# Minibinder mutations against a bacterial HTH MerR-type domain-containing protein

Target sequence: MSEASPALMRIGALADKAGRTQRTLHFYEELGLLTPVGRTKGGFRLYDQDSLLRIHWISRLQDLGFSLPEIKVFLEELRSAQSAPEMMLSLQGFYAQKLEETRTQLLRLQALDVELNGALHYLAGCRTCAPATEKSACPTCEEGEHADSHAPPLVAAVHDAHPSPES

Starting binder: HFDPEARSRSLYDQMYRLYRLMSDATLQELDDTLNAMQDLIDDIDAKGAGASDEDRREFERTFLALADRAAAIIEDVLAAQ

Predicted structure:
């Protein structure tokens, strides 16, 4: 299939082809991430196929969890690189930093999963608690399976947040 | 004095300065209006010396109506601040 010569686009056509809003493209230009290649007689900024490829790449990085400030700093670093090895080292650093951040967050979420499961298991034992039981009895609860285990931190914290008004 | 290219450039530049103050719907409406103005400039330029006096009068009438619409959108955005 024969391709037509690349046509210059106004921002609306560029946004449609990129699958982004015009607001996003205005913001990209304000940040220096998108630069027009020309103007019409009426002053419209014009963009080309490289502009579209740039937007797709930025969108991909955002989907991977990079922030626009991170992408901006990285693009400036790439622009400053004097050689292919220097450019590839910058790219390695850029991705490695995000990988480490991602691994740290994964560990945090795994720890939260364990804590929530423990709290819910303990609280399942509260289904048999007598309706007249005072809240002040919960720290020393011996009902059911609670007699054999300590309240996990998420359960015990309830008493720290609402201490009994003891005289 | 009628200078459609200067008028279009002024309004277009205001869109770029003020887009943060606009809803997505307002930004789209302004962009559509400005694109219609640019299309009119392109159409009259394509006719060149072949444009009749009636073509030029219709261009001016239509262009000024669109420019007034774009200016009104911008004024409403600024007044809401």
């Amino acid at each position: 299939m024969s391709e037509a010569s690349p046509a210059l686009m106004r921002i609306g056509a560029l946004a449609d082809k990129a699958g982004r809003t015009q607001r996003t493209l205005h913001f990209y230009e304000e940040l220096g991430l998108l630069t027009p290649v020309g103007r019409t007689k009426g002053g419209f900024r014009l963009y080309d196929q490289d502009s579209l490829l740039r937007i797709h790449w930025i969108s991909r990085l955002q989907d991977l969890g990079f922030s626009l400030p991170e992408i901006k700093v990285f693009l400036e670093e790439l622009r400053s690189a004097q050689s292919a090895p220097e450019m590839m080292l910058s790219l390695q650093g850029f991705y490695a930093q995000k990988l480490e951040e991602t691994r740290t967050q994964l560990l945090r979420l795994q720890a939260l999963d364990v804590e929530l499961n423990g709290a819910l298991h303990y609280l399942a034992g509260c289904r048999t608690c007598a309706p007249a039981t005072e809240k002040s009895a919960c720290p020393t609860c011996e009902e059911g399976e609670h007699a054999d285990s300590h309240a996990p931190p998420l359960v015990a914290a309830v008493h720290d947040a609402h201490p009994s008004p003891e005289s | 004095h009628f200078d459609p290219e200067a008028r279009s450039r002024s309004l277009y530049d205001q869109m770029y300065r003020l887009y943060r103050l606009m809803s997505d719907a307002t930004l789209q409406e302004l962009d559509d209006t400005l694109n219609a103005m640019q299309d009119l400039i392109d159409d009259i330029d394509a006719k060149g010396a072949g444009a009749s006096d009636e073509d030029r009068r219709e261009f001016e009438r239509t262009f000024l109506a669109l420019a007034d619409r774009a200016a009104a959108i911008i004024e409403d955005v600024l007044a809401a601040q």

All structures and outcomes here were computed, and no affinity was measured.

## Round 1

Binder Glu5 to Tyr, Asn35 to Glu and Asp39 to Glu made the predicted hold on the target far looser than the starting design's. Glu5 had rested against target Lys41, while Asn35 and Asp39 had bonded to target Arg10. No reliable pose emerged, leaving the cause unresolved.

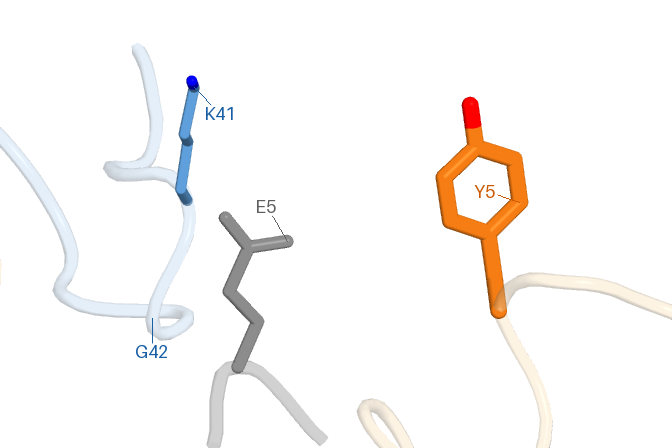
Glu5 to Tyr overlaid on the earlier pose near target Lys41 and Gly42, with the old side chain gray, the new one orange and the target blue. Here and below, any dashes link polar atoms that lie close in one sampled model; the description keeps to bonds found in a majority of the models.

## Round 2

With Asn35 to Ser and Gln38 to Asp, both in helix 2, the variant was a better predicted binder and became the running best. Asp38 kept glutamine's hydrogen bonds to target Thr40 and the Gly42 backbone and added a salt bridge to target Arg10. Ser35 only grazed that arginine, and binder Asp42 lost its bridge to it. A well-placed carboxylate may explain the gain, though neither mutation was tested alone.

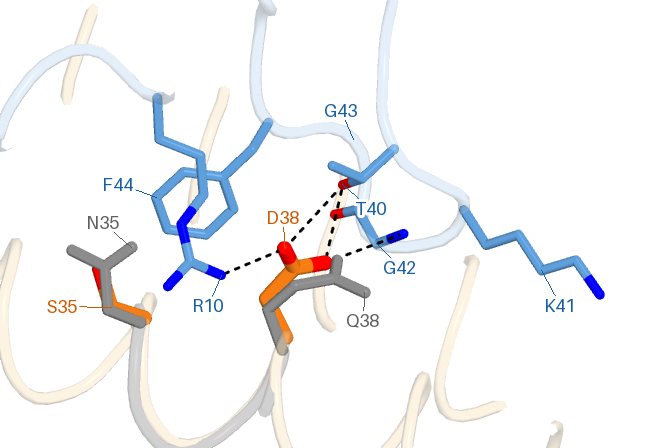
Gln38 to Asp and Asn35 to Ser near target Arg10, Thr40, Gly42 and Phe44.

## Round 3

Under Glu5 to Arg and Arg20 to Glu, predicted affinity fell sharply, with no dependable pose. Both mutations reversed charges in helix 1. Binder Glu5 had lain against target Lys41 and binder Arg20 had paired with target Glu30, so repulsion at either site was plausible.

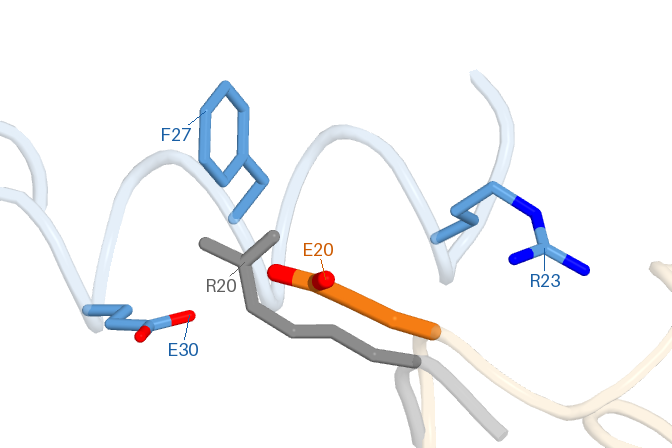
Arg20 to Glu near target Arg23, Phe27 and Glu30.

## Round 4

For Tyr19 to Phe and Asp45 to Leu, modelled binding got much worse, and the binder could not be placed with confidence. Phenylalanine lacked the hydroxyl with which Tyr19 could bond to target Glu30, and leucine could not replace Asp45's salt bridge to target Lys41. Their effects could not be separated.

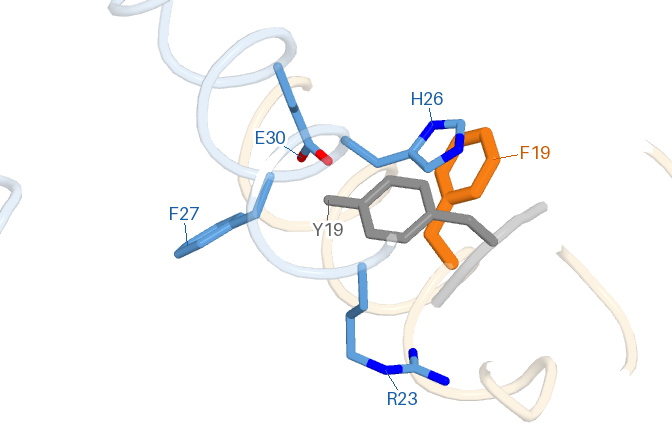
Tyr19 to Phe overlaid on the earlier pose near target Arg23, His26, Phe27 and Glu30.

## Round 5

The predicted affinity of the Tyr19 to Lys and Arg20 to Tyr variant came out far behind the running best, without a credible pose. Binder Tyr19 had lain against target Arg23, His26 and Phe27. Lysine probably covered that helical surface poorly, and tyrosine at 20 could form no salt bridge with target Glu30.

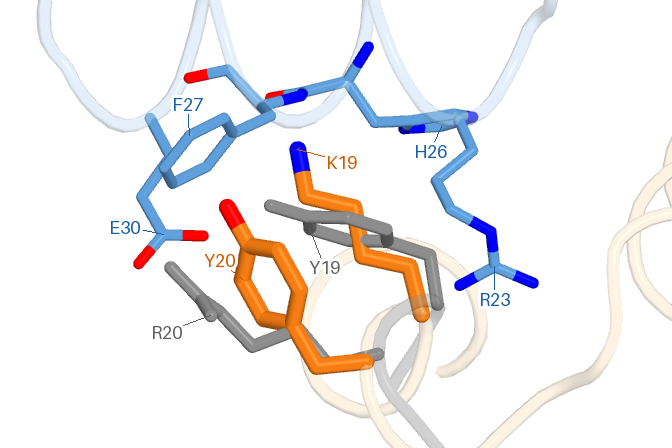
Tyr19 to Lys and Arg20 to Tyr overlaid on the earlier pose near target Arg23, His26, Phe27 and Glu30.

## Round 6

With Tyr12 to Phe and Tyr19 to Trp, the computed hold was far looser and the pose uncertain. Binder Tyr12 had covered target Gly43, Phe44 and Arg45, hydrogen bonding to the Arg45 backbone. Both positions stayed aromatic, and the earlier contacts did not explain so large a drop.

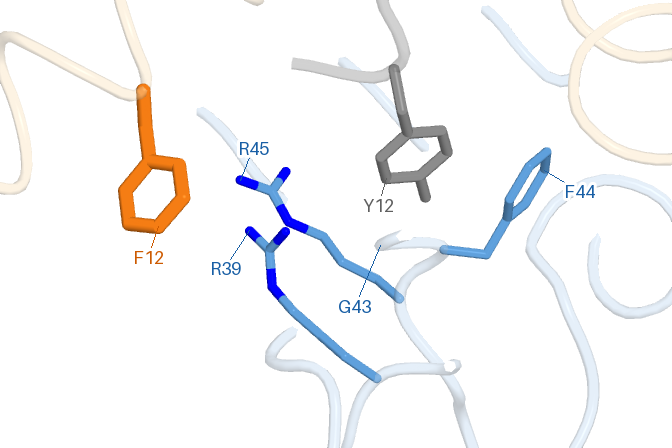
Tyr12 to Phe overlaid on the earlier pose near target Arg39, Gly43, Phe44 and Arg45.

## Round 7

Tyr19 to Leu, Met22 to Gln and Asp45 to Asn gave a much worse predicted binder with no trustworthy pose. Binder Met22, in the loop, had bonded to target Arg23 through its backbone, which glutamine could also offer. Losing the ring at 19 or the charge facing target Lys41 seemed likelier causes.

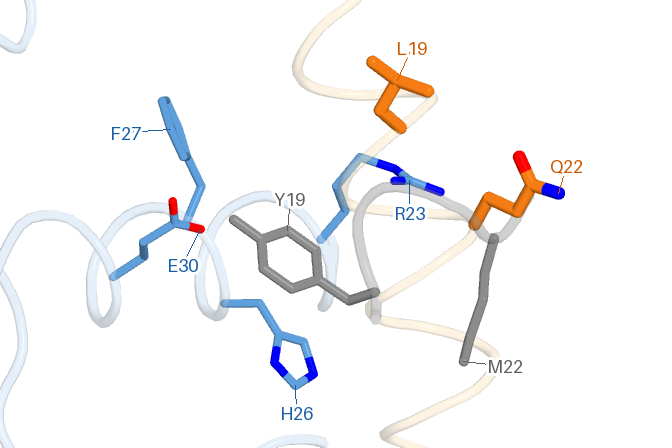
Tyr19 to Leu and Met22 to Gln overlaid on the earlier pose near target Arg23, His26 and Phe27.

## Round 8

Under Arg9 to Gln and Tyr19 to Trp, predicted affinity hardly moved, and the running best stood. Binder Gln9 kept the backbone hydrogen bond with target Gly42 but lost arginine's bond to the target Lys41 backbone. Trp19 still lay against target Arg23, His26 and Phe27 without tyrosine's hydrogen bonds, suggesting that aromatic coverage mattered more here.

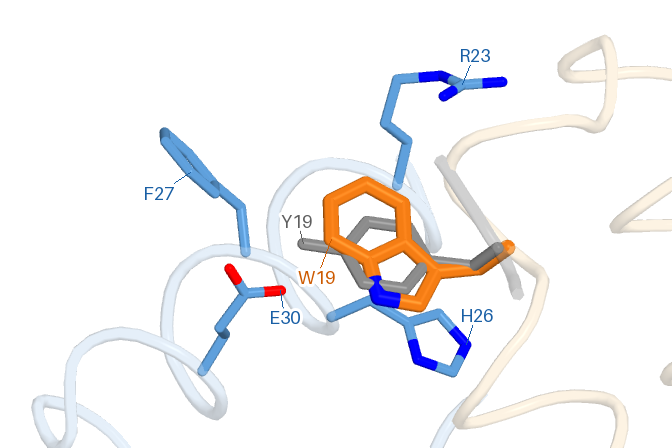
Tyr19 to Trp near target Arg23, His26, Phe27 and Glu30.

## Round 9

For Glu5 to Phe, Tyr16 to Met and Leu34 to Arg, modelled binding got far worse and no convincing pose remained. Binder Tyr16 had touched target Ile11, His26 and Arg45 and hydrogen bonded to target Tyr47. Methionine offered neither ring nor hydroxyl, while Arg34 put a charge where leucine had met target Phe44. Either could have hurt, as could losing the acid beside target Lys41.

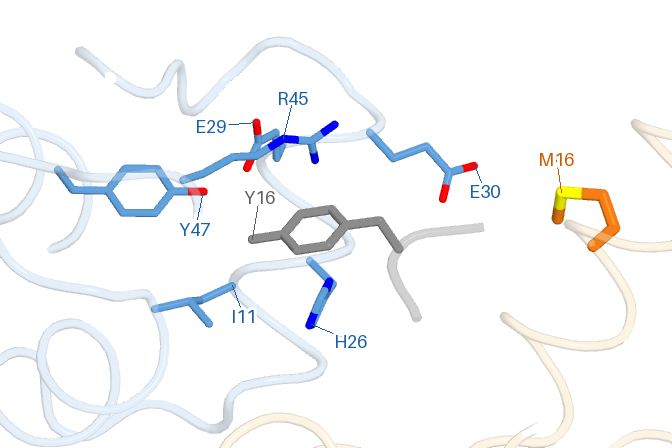
Tyr16 to Met overlaid on the earlier pose near target Ile11, His26, Arg45 and Tyr47.

## Round 10

The predicted affinity of the Ser35 to Glu and Asp38 to Ala variant came out far behind. Ala38 touched target Arg10 and Phe44 but lost the salt bridge and the hydrogen bonds to target Thr40 and Gly42. Glu35 merely leaned on Arg10. Binder Asp42 regained its bridge to that arginine, apparently too little to replace the network at 38, and binder Leu27 and Gln28 lost contact with target Gln22.

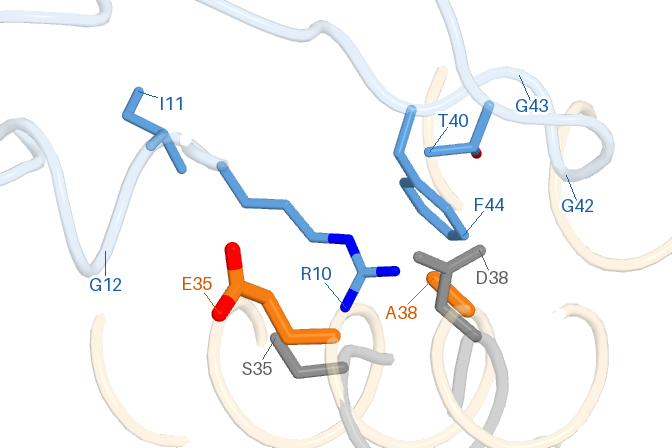
Asp38 to Ala and Ser35 to Glu near target Arg10, Thr40, Gly42 and Phe44.

## Round 11

With Tyr12 to Val, Met15 to Tyr and Tyr19 to Trp, the predicted hold was firmer, and this variant became the running best. Binder Met15 had only rested on target His26; Tyr15 also reached target Ile11 and hydrogen bonded to target Gln22 and His26. Val12 kept target Gly43 and Phe44 but gave up Arg45, and Trp19 sat as in round 8. Tyr15's added contacts were a plausible source of the gain, though the mutation was never isolated.

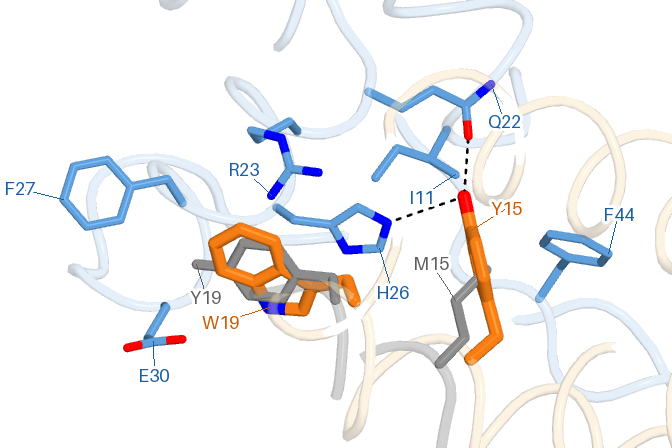
Tyr19 to Trp and Met15 to Tyr near target Ile11, Gln22, Arg23, His26 and Phe27.

## Round 12

Asp13 to Ser and Asp31 to Tyr produced a far worse predicted binder that lacked a reliable pose. Binder Asp13 had no lasting target contact in the running best, while Asp31 sat against target Gln22. A bulky ring there may have crowded the interface.

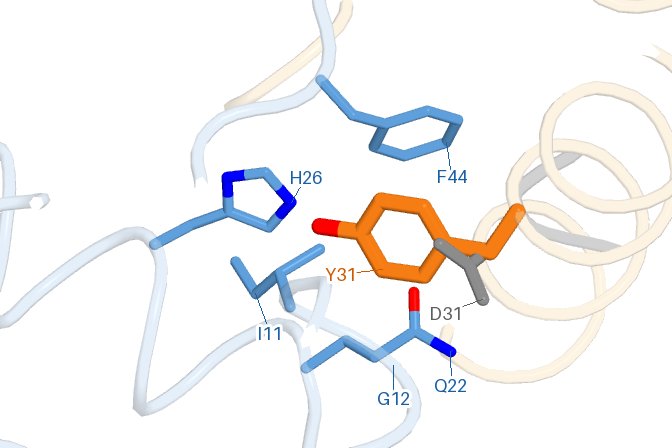
Asp31 to Tyr overlaid on the earlier pose near target Ile11, Gln22 and His26.

## Round 13

Under Val12 to Leu, Asp31 to Met and Asp38 to Phe, predicted affinity dropped steeply and the placement became uncertain. Phenylalanine could not reproduce Asp38's polar bonds to target Arg10, Thr40 and Gly42, a loss consistent with round 10. The larger side chains beside target Phe44 and Gln22 may also have contributed.

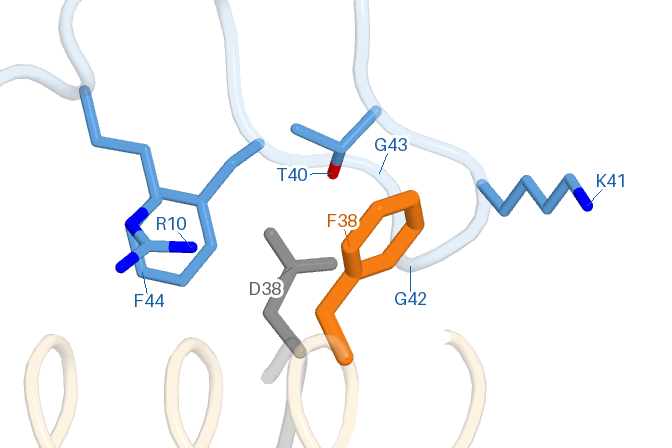
Asp38 to Phe overlaid on the earlier pose near target Arg10, Thr40, Gly42 and Phe44.

## Round 14

For Val12 to Asn, Trp19 to Arg and Asp24 to Trp, modelled binding got much worse, with no credible pose. Position 12 turned polar beside target Phe44. Near target Arg23, the binder traded an aromatic ring for a like charge and lost Asp24's salt bridge, probably a poor combination.

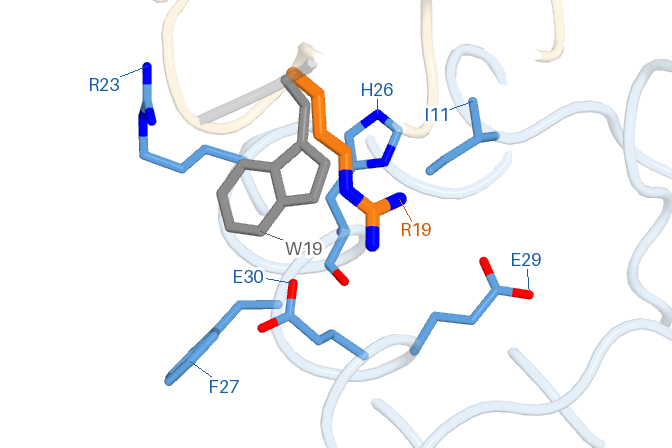
Trp19 to Arg overlaid on the earlier pose near target Arg23, His26, Phe27 and Glu30.

## Round 15

The predicted affinity of the Ser23 to Leu and Ser35 to Ala variant came out far behind, and its pose was unreliable. Binder Ser23, in the loop, had only brushed target Arg23, while Ser35 had by now formed a hydrogen bond to target Arg10. Losing that bond or disturbing the loop might have mattered, but these modest contacts did not explain the size of the fall.

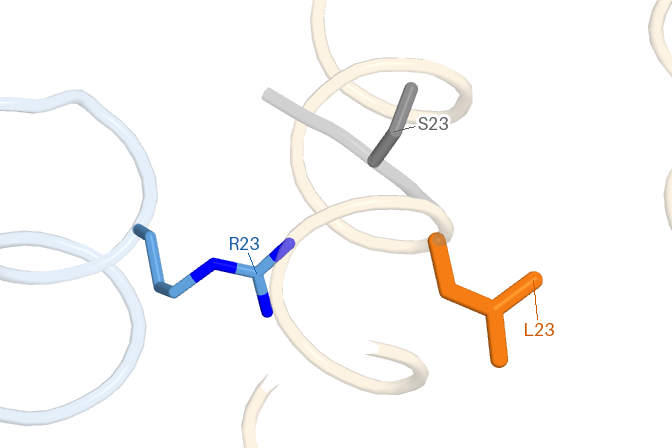
Ser23 to Leu overlaid on the earlier pose near target Arg23.

## What the predictions favored

The best design overall came from round 11 and also carried the round 2 mutations. Its predicted binding was far better than the start's, with a confidently modelled interface.

Final binder: HFDPEARSRSLVDQYYRLWRLMSDATLQELDDTLSAMDDLIDDIDAKGAGASDEDRREFERTFLALADRAAAIIEDVLAAQ

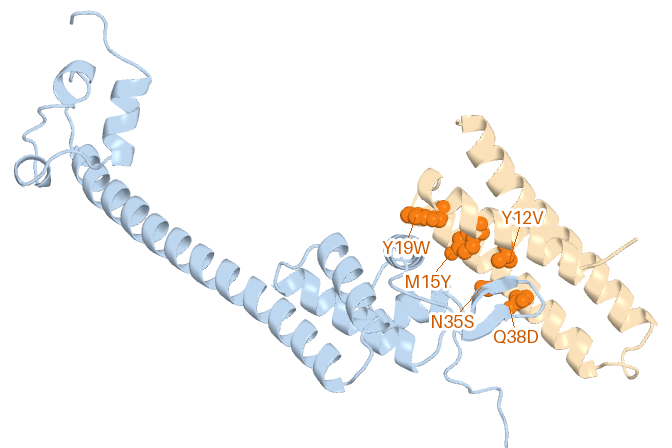
The final complex, with the target pale blue, the binder pale orange and side chains differing from the start as orange spheres.

Mutations always came in groups, so preferences at single positions remained inferences. Against the target helix bearing Gln22, Arg23, His26 and Phe27, the predictions favored aromatic binder residues: a hydrogen-bonding Tyr at 15, Tyr at 16, and Tyr or Trp at 19. Around target Phe44, the best design used nonpolar Val12 and Leu34.

On the polar side, they favored Asp38 linking target Arg10, Thr40 and Gly42, with a small Ser35 nearby. Binder Asp24, Asp39 and Asp45 complemented target Arg23, Arg10 and Lys41 respectively, and binder Arg20 paired with target Glu30. The predictions disfavored variants that removed or reversed these charges, replaced Glu5, put a nonaromatic residue at 19, or added bulk at 31.